# Redesigning a minibinder against a TolC family protein, swap by swap

The target is a TolC family protein from Acidobacteriota.

Target sequence: MGYSDTLNQLVNSTAPDKGMGVTLSIPLRNRQAQALSTRAQLEYRQAQMRVQQLENQVRIEVRNAQFSVTQNRAAVQSSQAAVELAKQSLDAEQKKFNLGASTSTLVLQNQSGLATAESNLVSAMAAYEKAEVELDRATGLLIEHAGIDMGDAEKGEVTHAPKVPFVAPRADLQQTTTPPQQ

Starting binder, 65 residues: DDDDDKKKKLFKLFMKNLKEFLKLKKEYMKAKDDGDDDDDGDEMFEMMMNMLDNLMMLFDMMFGQ

Backbone model:
């Protein structure tokens, strides 16, 4: 490919006149190589953004699931206490009624309060179970993402932002044979 | 080279904590299913949340968030 190297040298570094016809041929070929390198850079940057978006998504979902499980567990505990208090209130009112110191209306009001507290407990338990399922799902995403990053770490001899800057146009006719392999 | 060594150490620590978190979560779910989820359940839940906090801290350190 003496032509390509000659033309690049003329465009970038100087030597005049010889390259005019060669210039027309070789710029097309060099532009194609530059376009492919630029496309590879763009695709790499797009992949980086997707990885970062996935990382942000995992972080958000785990934090939200953690908060939800913690809050819903506390809500179950609070609802359990409310049921216990409602049971004690009903029991006390029933004993008063048996002794003639209360009314059937007051017993019924306490029965309604207990039913309401029990309904709230069932709802809190369902919300807690849903939150646990979401935590399991978020934990699964964390495990999956860790597996992907482990694969990248094993490939980690890639020096990243792949040596696309390496591809700076080499205008020199003779030096294109010296890229060291590593 | 120093950055690669730190990243490898962080990743190993993350995987260790992830394994421990999954073990504790499995034990918690067993205790919950067996109906032993009284006072010990509260302690196990708190331990799970602390380990999850540690996991997310390591995740952030590994990925710069």
């Amino acid at each position: 490919m003496g032509y390509s190297d000659t033309l690049n040298q003329l465009v970038n570094s100087t030597a005049p006149d010889k390259g005019m016809g060669v210039t027309l041929s070789i710029p097309l070929r060099n532009r194609q190589a530059q376009a492919l390198s630029t496309r590879a850079q763009l695709e790499y940057r797009q992949a980086q953004m997707r990885v970062q978006q996935l990382e942000n998504q995992v972080r958000i979902e785990v934090r939200n699931a953690q908060f939800s499980v913690t809050q819903n567990r506390a809500a179950v505990q609070s609802s359990q206490a409310a049921v216990e208090l409602a049971k004690q209130s009903l029991d006390a009112e029933q004993k008063k009624f048996n002794l003639g110191a209360s009314t059937s209306t007051l017993v019924l009001q306490n029965q309604s309060g207990l039913a309401t507290a029990e309904s709230n407990l069932v709802s809190a338990m369902a919300a807690y179970e849903k939150a646990e399922v979401e935590l399991d799902r978020a934990t699964g995403l964390l495990i999956e993402h860790a597996g992907i990053d482990m694969g990248d770490a094993e490939k980690g001899e890639v020096t990243h932002a792949p040596k696309v800057p390496f591809v700076a146009p080499r205008a020199d006719l003779q030096q294109t044979t010296t890229p060291p392999q590593q | 080279d120093d950055d690669d060594d730190k990243k490898k150490k962080l990743f190993k620590l993350f995987m260790k904590n992830l394994k421990e978190f999954l073990k504790l979560k499995k034990e918690y779910m067993k205790a919950k299913d067996d109906g032993d989820d009284d006072d010990d359940g509260d302690e196990m839940f708190e331990m799970m949340m602390n380990m999850l906090d540690n996991l997310m801290m390591l995740f952030d350190m590994m990925f710069g968030q």

Every structure and every binding effect described here is computed, not measured in a lab.

## K25->R, Y28->F, M29->R and K32->E

Q: Four swaps land together on the binder's helix 1: K25->R, Y28->F, M29->R and K32->E. Do they help?

A: Yes, predicted affinity rises, and all four are carried forward. R25 keeps K25's salt bridge with the target's D136 and adds one with E132. R29 pairs with E129 and D136, where M29 had only a faint contact. F28 gives up Y28's hydrogen bonds but still rests on R73. E32 trades K32's bridges to E129 and E132 for one with R73, plus a hydrogen bond to Y128, despite sitting near the like-charged E132. The likely gain is better charge matching overall, though the four swaps can't be separated.

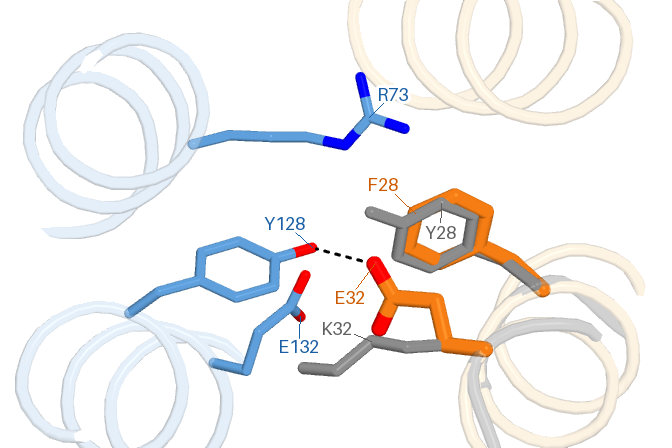
K32->E and Y28->F near the target's R73, Y128 and E132, with old side chains gray, new ones orange and target residues blue. Dashes in these pictures mark polar contacts in a single prediction; the text counts only contacts that most of the models share.

## F11->I, F14->W, R25->W and D53->Q

Q: Next come F11->I, F14->W and R25->W on helix 1, with D53->Q on helix 2. What does the working design make of them?

A: The set is predicted to be strongly deleterious, so the working design stays as it was. The model can't place this variant with confidence, so only the lost contacts can be read. R25 had paired with the target's E132 and D136, and tryptophan carries no charge to replace it, which may be part of the problem.

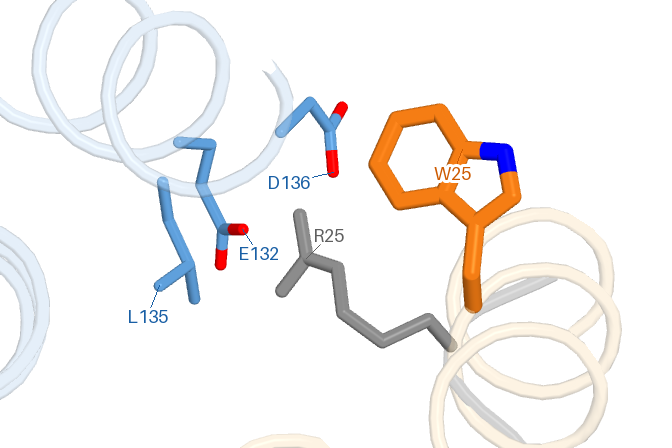
R25->W beside the target's E132, L135 and D136.

## R25->H, E32->F and F63->Y

Q: Two swaps on helix 1, R25->H and E32->F, join F63->Y in the tail loop. Better or worse?

A: This trio is predicted to bind more weakly, and none of it is kept. Y63 holds F63's place against the target's E55, H145 and D149, and even gains a hydrogen bond to D149. H25 still hydrogen-bonds to E132 and D136. F32, however, leans on V76 and Y128 and can't form E32's salt bridge with R73, a plausible cost. The whole pose also shifts, which blurs the comparison.

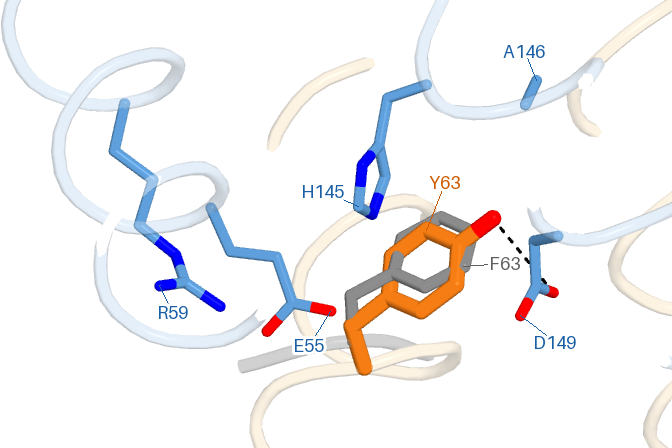
F63->Y among the target's E55, R59, H145, A146 and D149.

## R29->Y, D42->W and F45->I

Q: What if R29->Y on helix 1 is combined with D42->W and F45->I at the start of helix 2?

A: Predicted affinity falls sharply, and the working design is unchanged. No reliable bound arrangement emerges. In the working design, D42 makes a salt bridge with the target's R73 and a hydrogen bond to Q77, while F45 lies against V69, T70 and R73. Losing D42's negative charge opposite R73 probably hurts, but the three swaps came as a package.

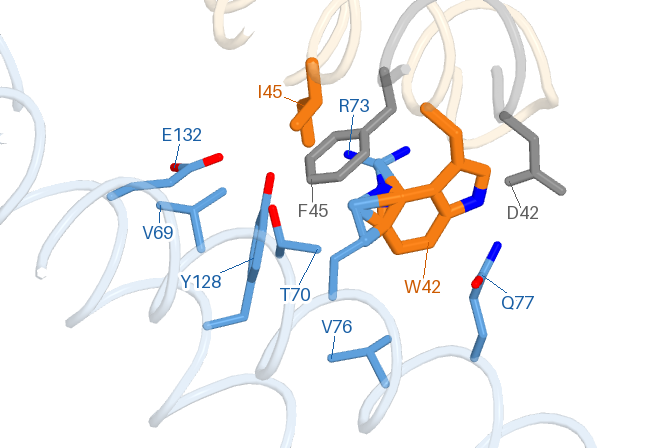
F45->I and D42->W near the target's V69, T70, R73, V76, Q77, Y128 and E132.

## R25->Y, R29->H and M49->F

Q: Can aromatic side chains stand in at three contact positions, through R25->Y, R29->H and M49->F?

A: They are expected to reduce affinity greatly, so all three are dropped. Here the pose is readable, and contacts persist: Y25 hydrogen-bonds to the target's E132 backbone and to D136, H29 reaches E132, and F49 touches Q66, V69 and L135. What disappears is the arginines' salt bridges with E129, E132 and D136. Weaker charge pairing is a reasonable suspect. M49's backbone hydrogen bond to Q66 is lost too.

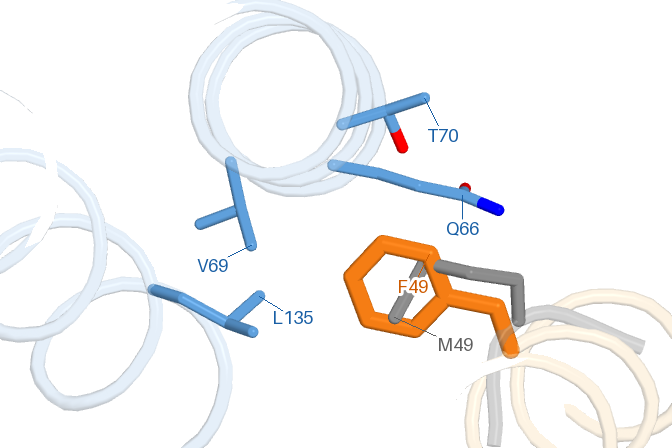
M49->F against the target's Q66, V69, T70 and L135.

## L22->S, R29->H, M49->L and Q65->L

Q: How does the working design take L22->S and R29->H on helix 1, M49->L on helix 2 and Q65->L in the tail?

A: It is predicted to bind more weakly with them, and they are not adopted. S22 loses L22's contact with the target's I143, as a small polar side chain might. H29 keeps E132 but not the salt bridges, and L49 has only a light touch on Q66 and T70. L65 does settle more firmly against R59, evidently not enough to compensate.

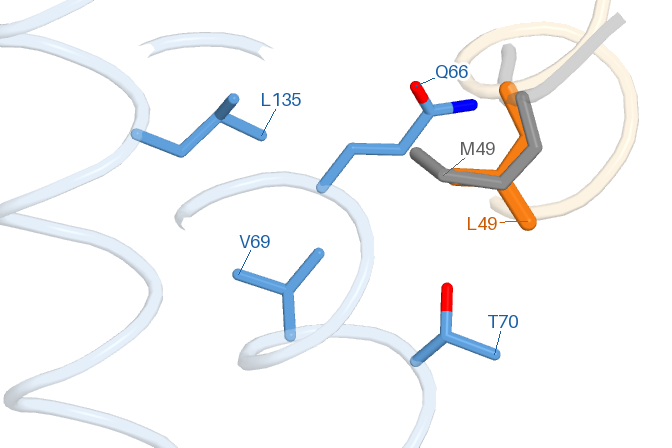
M49->L by the target's Q66, V69, T70 and L135.

## E32->D, M49->K, D53->N and F59->E

Q: One swap on helix 1, E32->D, meets three on helix 2: M49->K, D53->N and F59->E. What follows?

A: A steep predicted loss of affinity, and the working design stands. The model offers no trustworthy pose. F59 had nestled among the target's E55, V58, L142 and H145. Glutamate there would put a negative charge near E55 in place of a greasy ring, a likely handicap, although the other swaps may contribute.

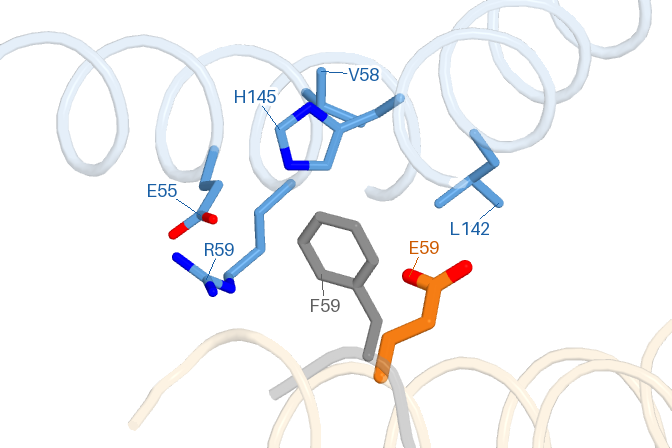
F59->E around the target's E55, V58, R59, L142 and H145.

## L18->M, K19->E and D53->S

Q: L18->M and K19->E are neighbors on helix 1, and D53->S sits on helix 2. Do these modest-looking swaps matter?

A: Together they are predicted to be strongly deleterious, and none is kept. Binding can't be modelled confidently. L18 had touched the target's I143, D53 had hydrogen-bonded to Q66, and K19 had met nothing on the target. Those contacts alone don't explain so large a drop.

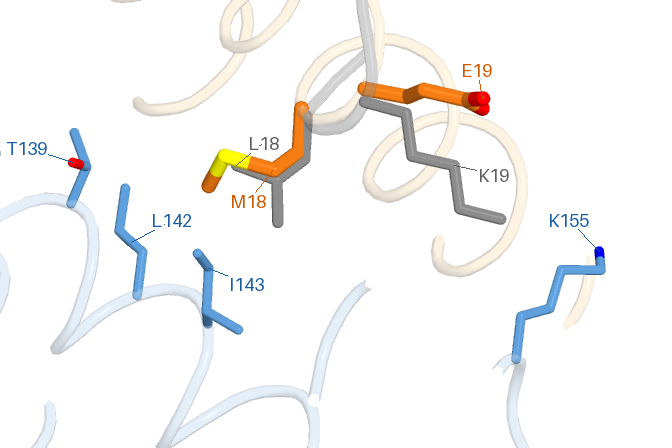
L18->M and K19->E, with the target's T139, L142, I143 and K155.

## L18->I, R25->K and Q65->G

Q: Helix 1 now takes L18->I and R25->K, while the tail takes Q65->G. Does the balance move?

A: Hardly; the set is predicted to be neutral, and the working design is retained. I18 keeps L18's contact with the target's I143. K25 holds the salt bridge with D136 and hydrogen-bonds to T139, but gives up E132. G65 drops Q65's slight contact with R59. Keeping a positive charge at 25 probably helps this set hold its level.

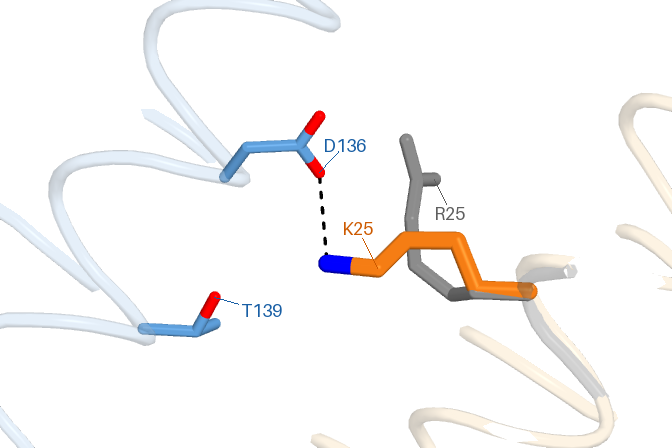
R25->K near the target's D136 and T139.

## K19->L, L22->F, F59->Q and Q65->N

Q: What comes of K19->L and L22->F on helix 1 with F59->Q and Q65->N toward the binder's far end?

A: Affinity is expected to drop heavily, so nothing is carried over. The bound pose is unresolved. F59's ring had met the target's V58 and L142 as well as E55 and H145. Glutamine is polar and lacks that ring, so it likely suits this greasy contact poorly, but no variant tests it alone.

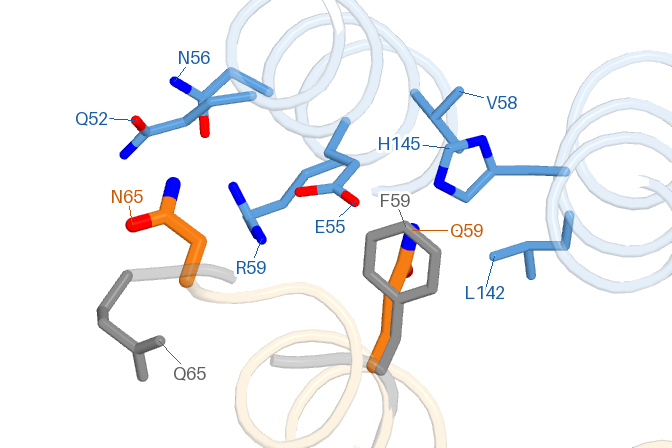
F59->Q and Q65->N near the target's Q52, E55, N56, V58, R59, L142 and H145.

## F11->Y, R29->Y, E32->R and L52->W

Q: Three helix 1 swaps, F11->Y, R29->Y and E32->R, arrive with the bulky L52->W on helix 2. Does more surface mean more binding?

A: Not here: the variant is predicted to bind far more weakly, and the working design remains. W52 gains many neighbors, among them the target's L135, A138, T139 and L142, and Y11 still meets M150. But the pose shifts, and F21 and L22 lose their contacts with T139 and I143. Tryptophan's size may force that movement. R32 also swaps E32's bridge to R73 for one with E132.

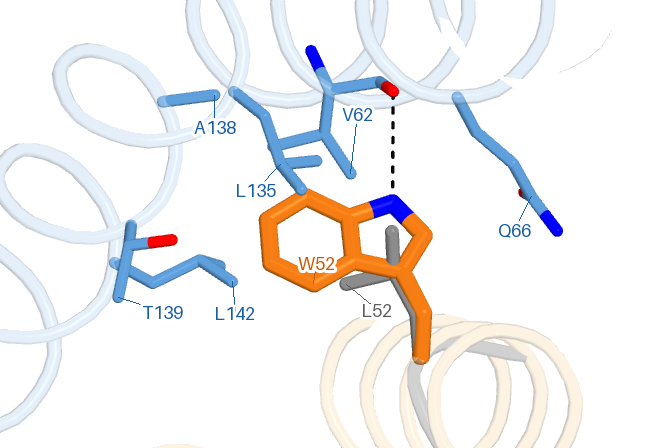
L52->W among the target's V62, Q66, L135, A138, T139 and L142.

## R29->K, F45->M and M56->E

Q: R29->K keeps its charge on helix 1, while F45->M and M56->E alter helix 2. Is that tolerated?

A: No, predicted affinity falls a long way and the swaps are discarded. The model finds no dependable pose. F45 had covered the target's V69, T70 and R73, and M56 had sat against R59, V62 and L142. Methionine is greasy but not aromatic, so a lost ring at 45 may matter, with M56->E an equally open suspect.

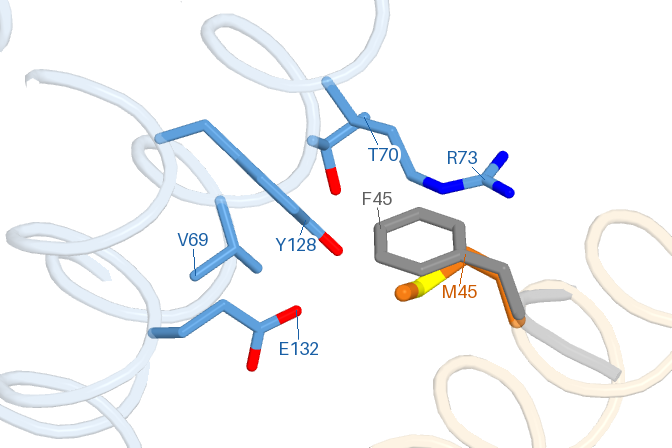
F45->M by the target's V69, T70, R73, Y128 and E132.

## F11->W, K19->P, D60->G and Q65->D

Q: What do F11->W and K19->P on helix 1 do alongside D60->G on helix 2 and Q65->D in the tail?

A: They are predicted to be highly deleterious, and the working design is kept. W11 loses F11's contact with the target's M150 and only grazes A146. G60 has no side chain to continue D60's salt bridge with R59. P19 touches no target residue, but proline tends to disrupt helices, which may be why the pose shifts.

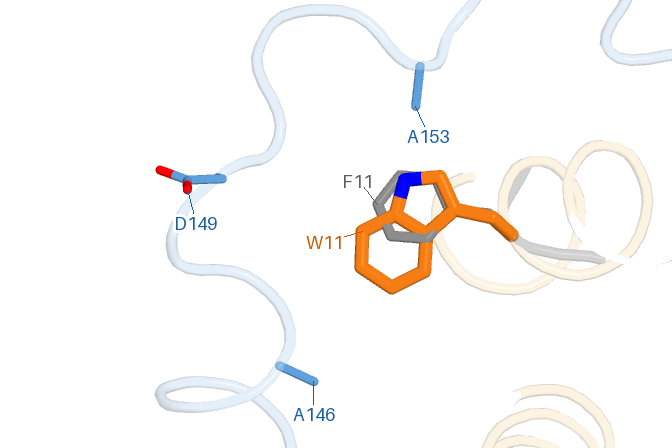
F11->W near the target's A146, D149 and A153.

## F11->M, R29->E, D60->P and F63->V

Q: Now a charge reversal, R29->E, is joined by F11->M on helix 1, D60->P on helix 2 and F63->V in the tail. What is the effect?

A: It is expected to reduce affinity severely, and no swap survives. No bound pose can be trusted. R29 had paired with the target's E129 and D136 and rested on E132; glutamate would bring a negative charge to that acidic patch, where repulsion is likely. The other three swaps also remove working contacts.

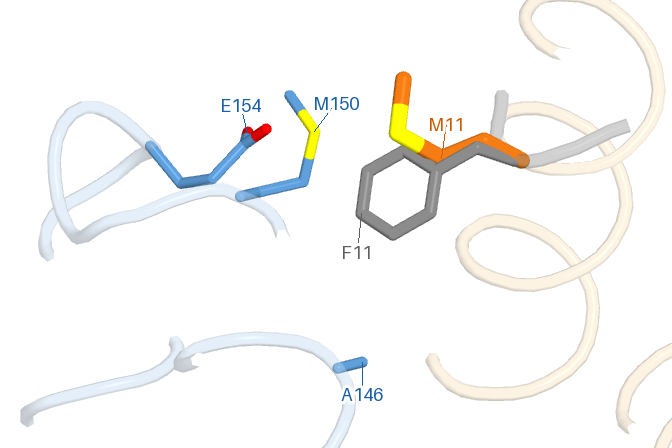
F11->M beside the target's A146, M150 and E154.

## D42->S, L52->Q and G64->Y

Q: Helix 2 takes two polar swaps, D42->S and L52->Q, and the tail gains a ring through G64->Y. Any benefit?

A: None is predicted; binding comes out much weaker, and the working design holds. Y64 does make new contacts with the target's N56 and R59, and Q52 reaches T139. S42 keeps the hydrogen bond to Q77 but, being uncharged, loses the salt bridge with R73, a probable cost. Several helix 1 contacts vanish as well.

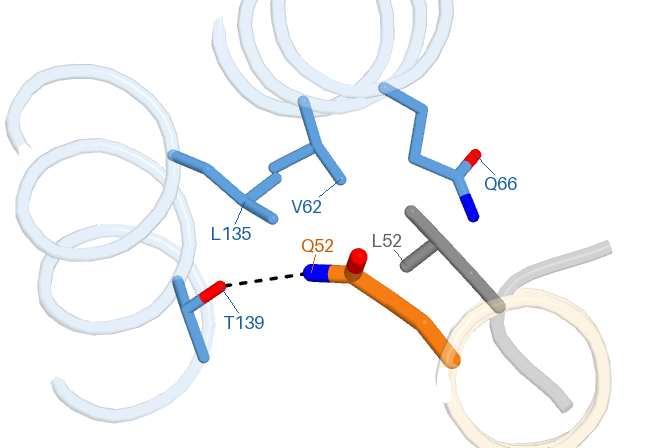
L52->Q near the target's V62, Q66, L135 and T139.

## F14->L, R29->K and F45->D

Q: F14->L and R29->K change helix 1, and F45->D changes helix 2. How does the trio fare?

A: Badly: predicted affinity plunges, and the trio is set aside. The complex has no clear predicted arrangement. Aspartate at 45 puts a small charged group where F45's ring had covered the target's V69 and T70, a likely mismatch. F14 had made only light contact with L142 and A146.

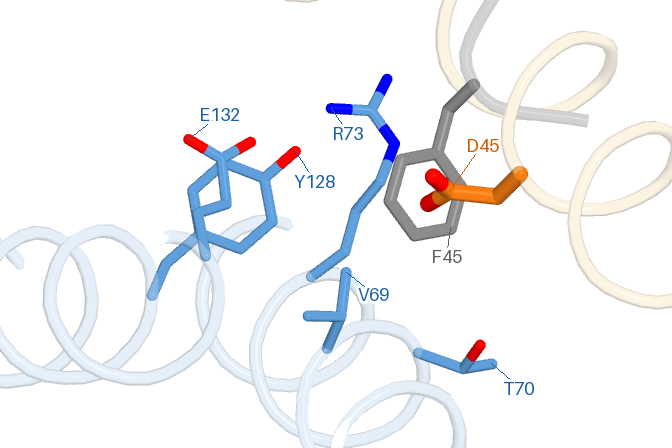
F45->D by the target's V69, T70, R73, Y128 and E132.

## F21->M, D42->T and Q65->E

Q: What if F21->M on helix 1, D42->T on helix 2 and Q65->E in the tail are made together?

A: The combination is predicted to bind far more weakly, leaving the working design in place. Its pose is too uncertain to read. Threonine can't supply the negative charge that D42 offers the target's R73, a plausible loss. F21's contact with T139 is also put at risk.

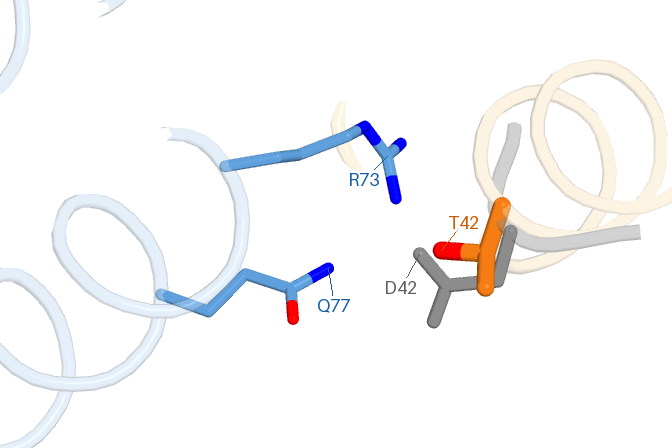
D42->T near the target's R73 and Q77.

## K7->R, L55->V and G64->P

Q: K7->R on helix 1, L55->V on helix 2 and G64->P in the tail all avoid the main contacts. Can they change anything?

A: They can: the set is predicted to be beneficial, and all three swaps join the working design. R7 and P64 touch nothing on the target, and V55 only brushes L142. Elsewhere, F11 gains A146, F59 gains R59, and F63's backbone hydrogen-bonds to R59. The swapped residues' own contacts don't explain the gain; proline may stiffen the tail, but that is a guess.

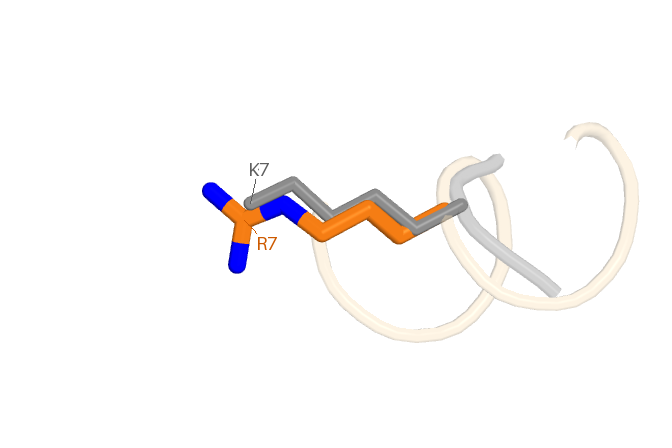
K7->R, with no target residue close enough to be drawn.

## The final design

The best design carries K7->R, K25->R, Y28->F, M29->R, K32->E, L55->V and G64->P, and is predicted to bind much more tightly than the start.

Final sequence: DDDDDKRKKLFKLFMKNLKEFLKLRKEFRKAEDDGDDDDDGDEMFEMMMNMLDNVMMLFDMMFPQ

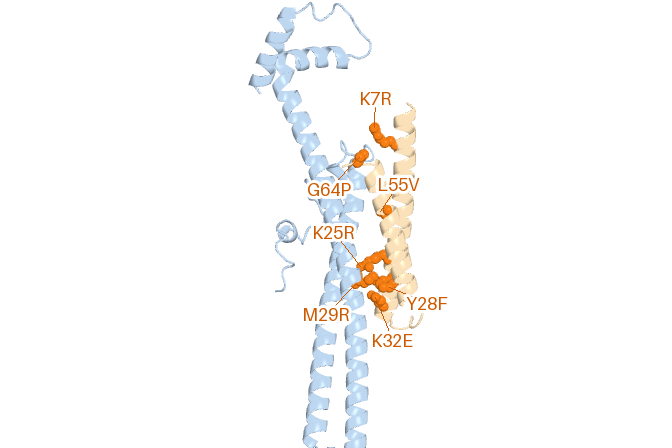
The whole final complex, with the target pale blue, the binder pale orange and the changed side chains as orange spheres.

## What this target wants from a binder

The predictions favor positive charge at 25 and 29, facing the target's acidic E129, E132 and D136. Lysine at 25 appears in a neutral set, while every replacement of R29, even lysine, sits in a losing one. They favor negative charge at 42, opposite R73, and acids at 53 and 60, near R63 and R59. E32 is best left alone, though its role is less clear.

Between these charges, the predictions favor greasy side chains: F11, L18, F21 and L22 on helix 1, and F45, M49, L52, M56 and F59 on helix 2. Rings look especially worth keeping at 45 and 59. What to avoid is charge or polarity in those greasy spots, acid at 29, and extra bulk at 52. Because swaps always came in groups, these are leanings, not isolated proofs.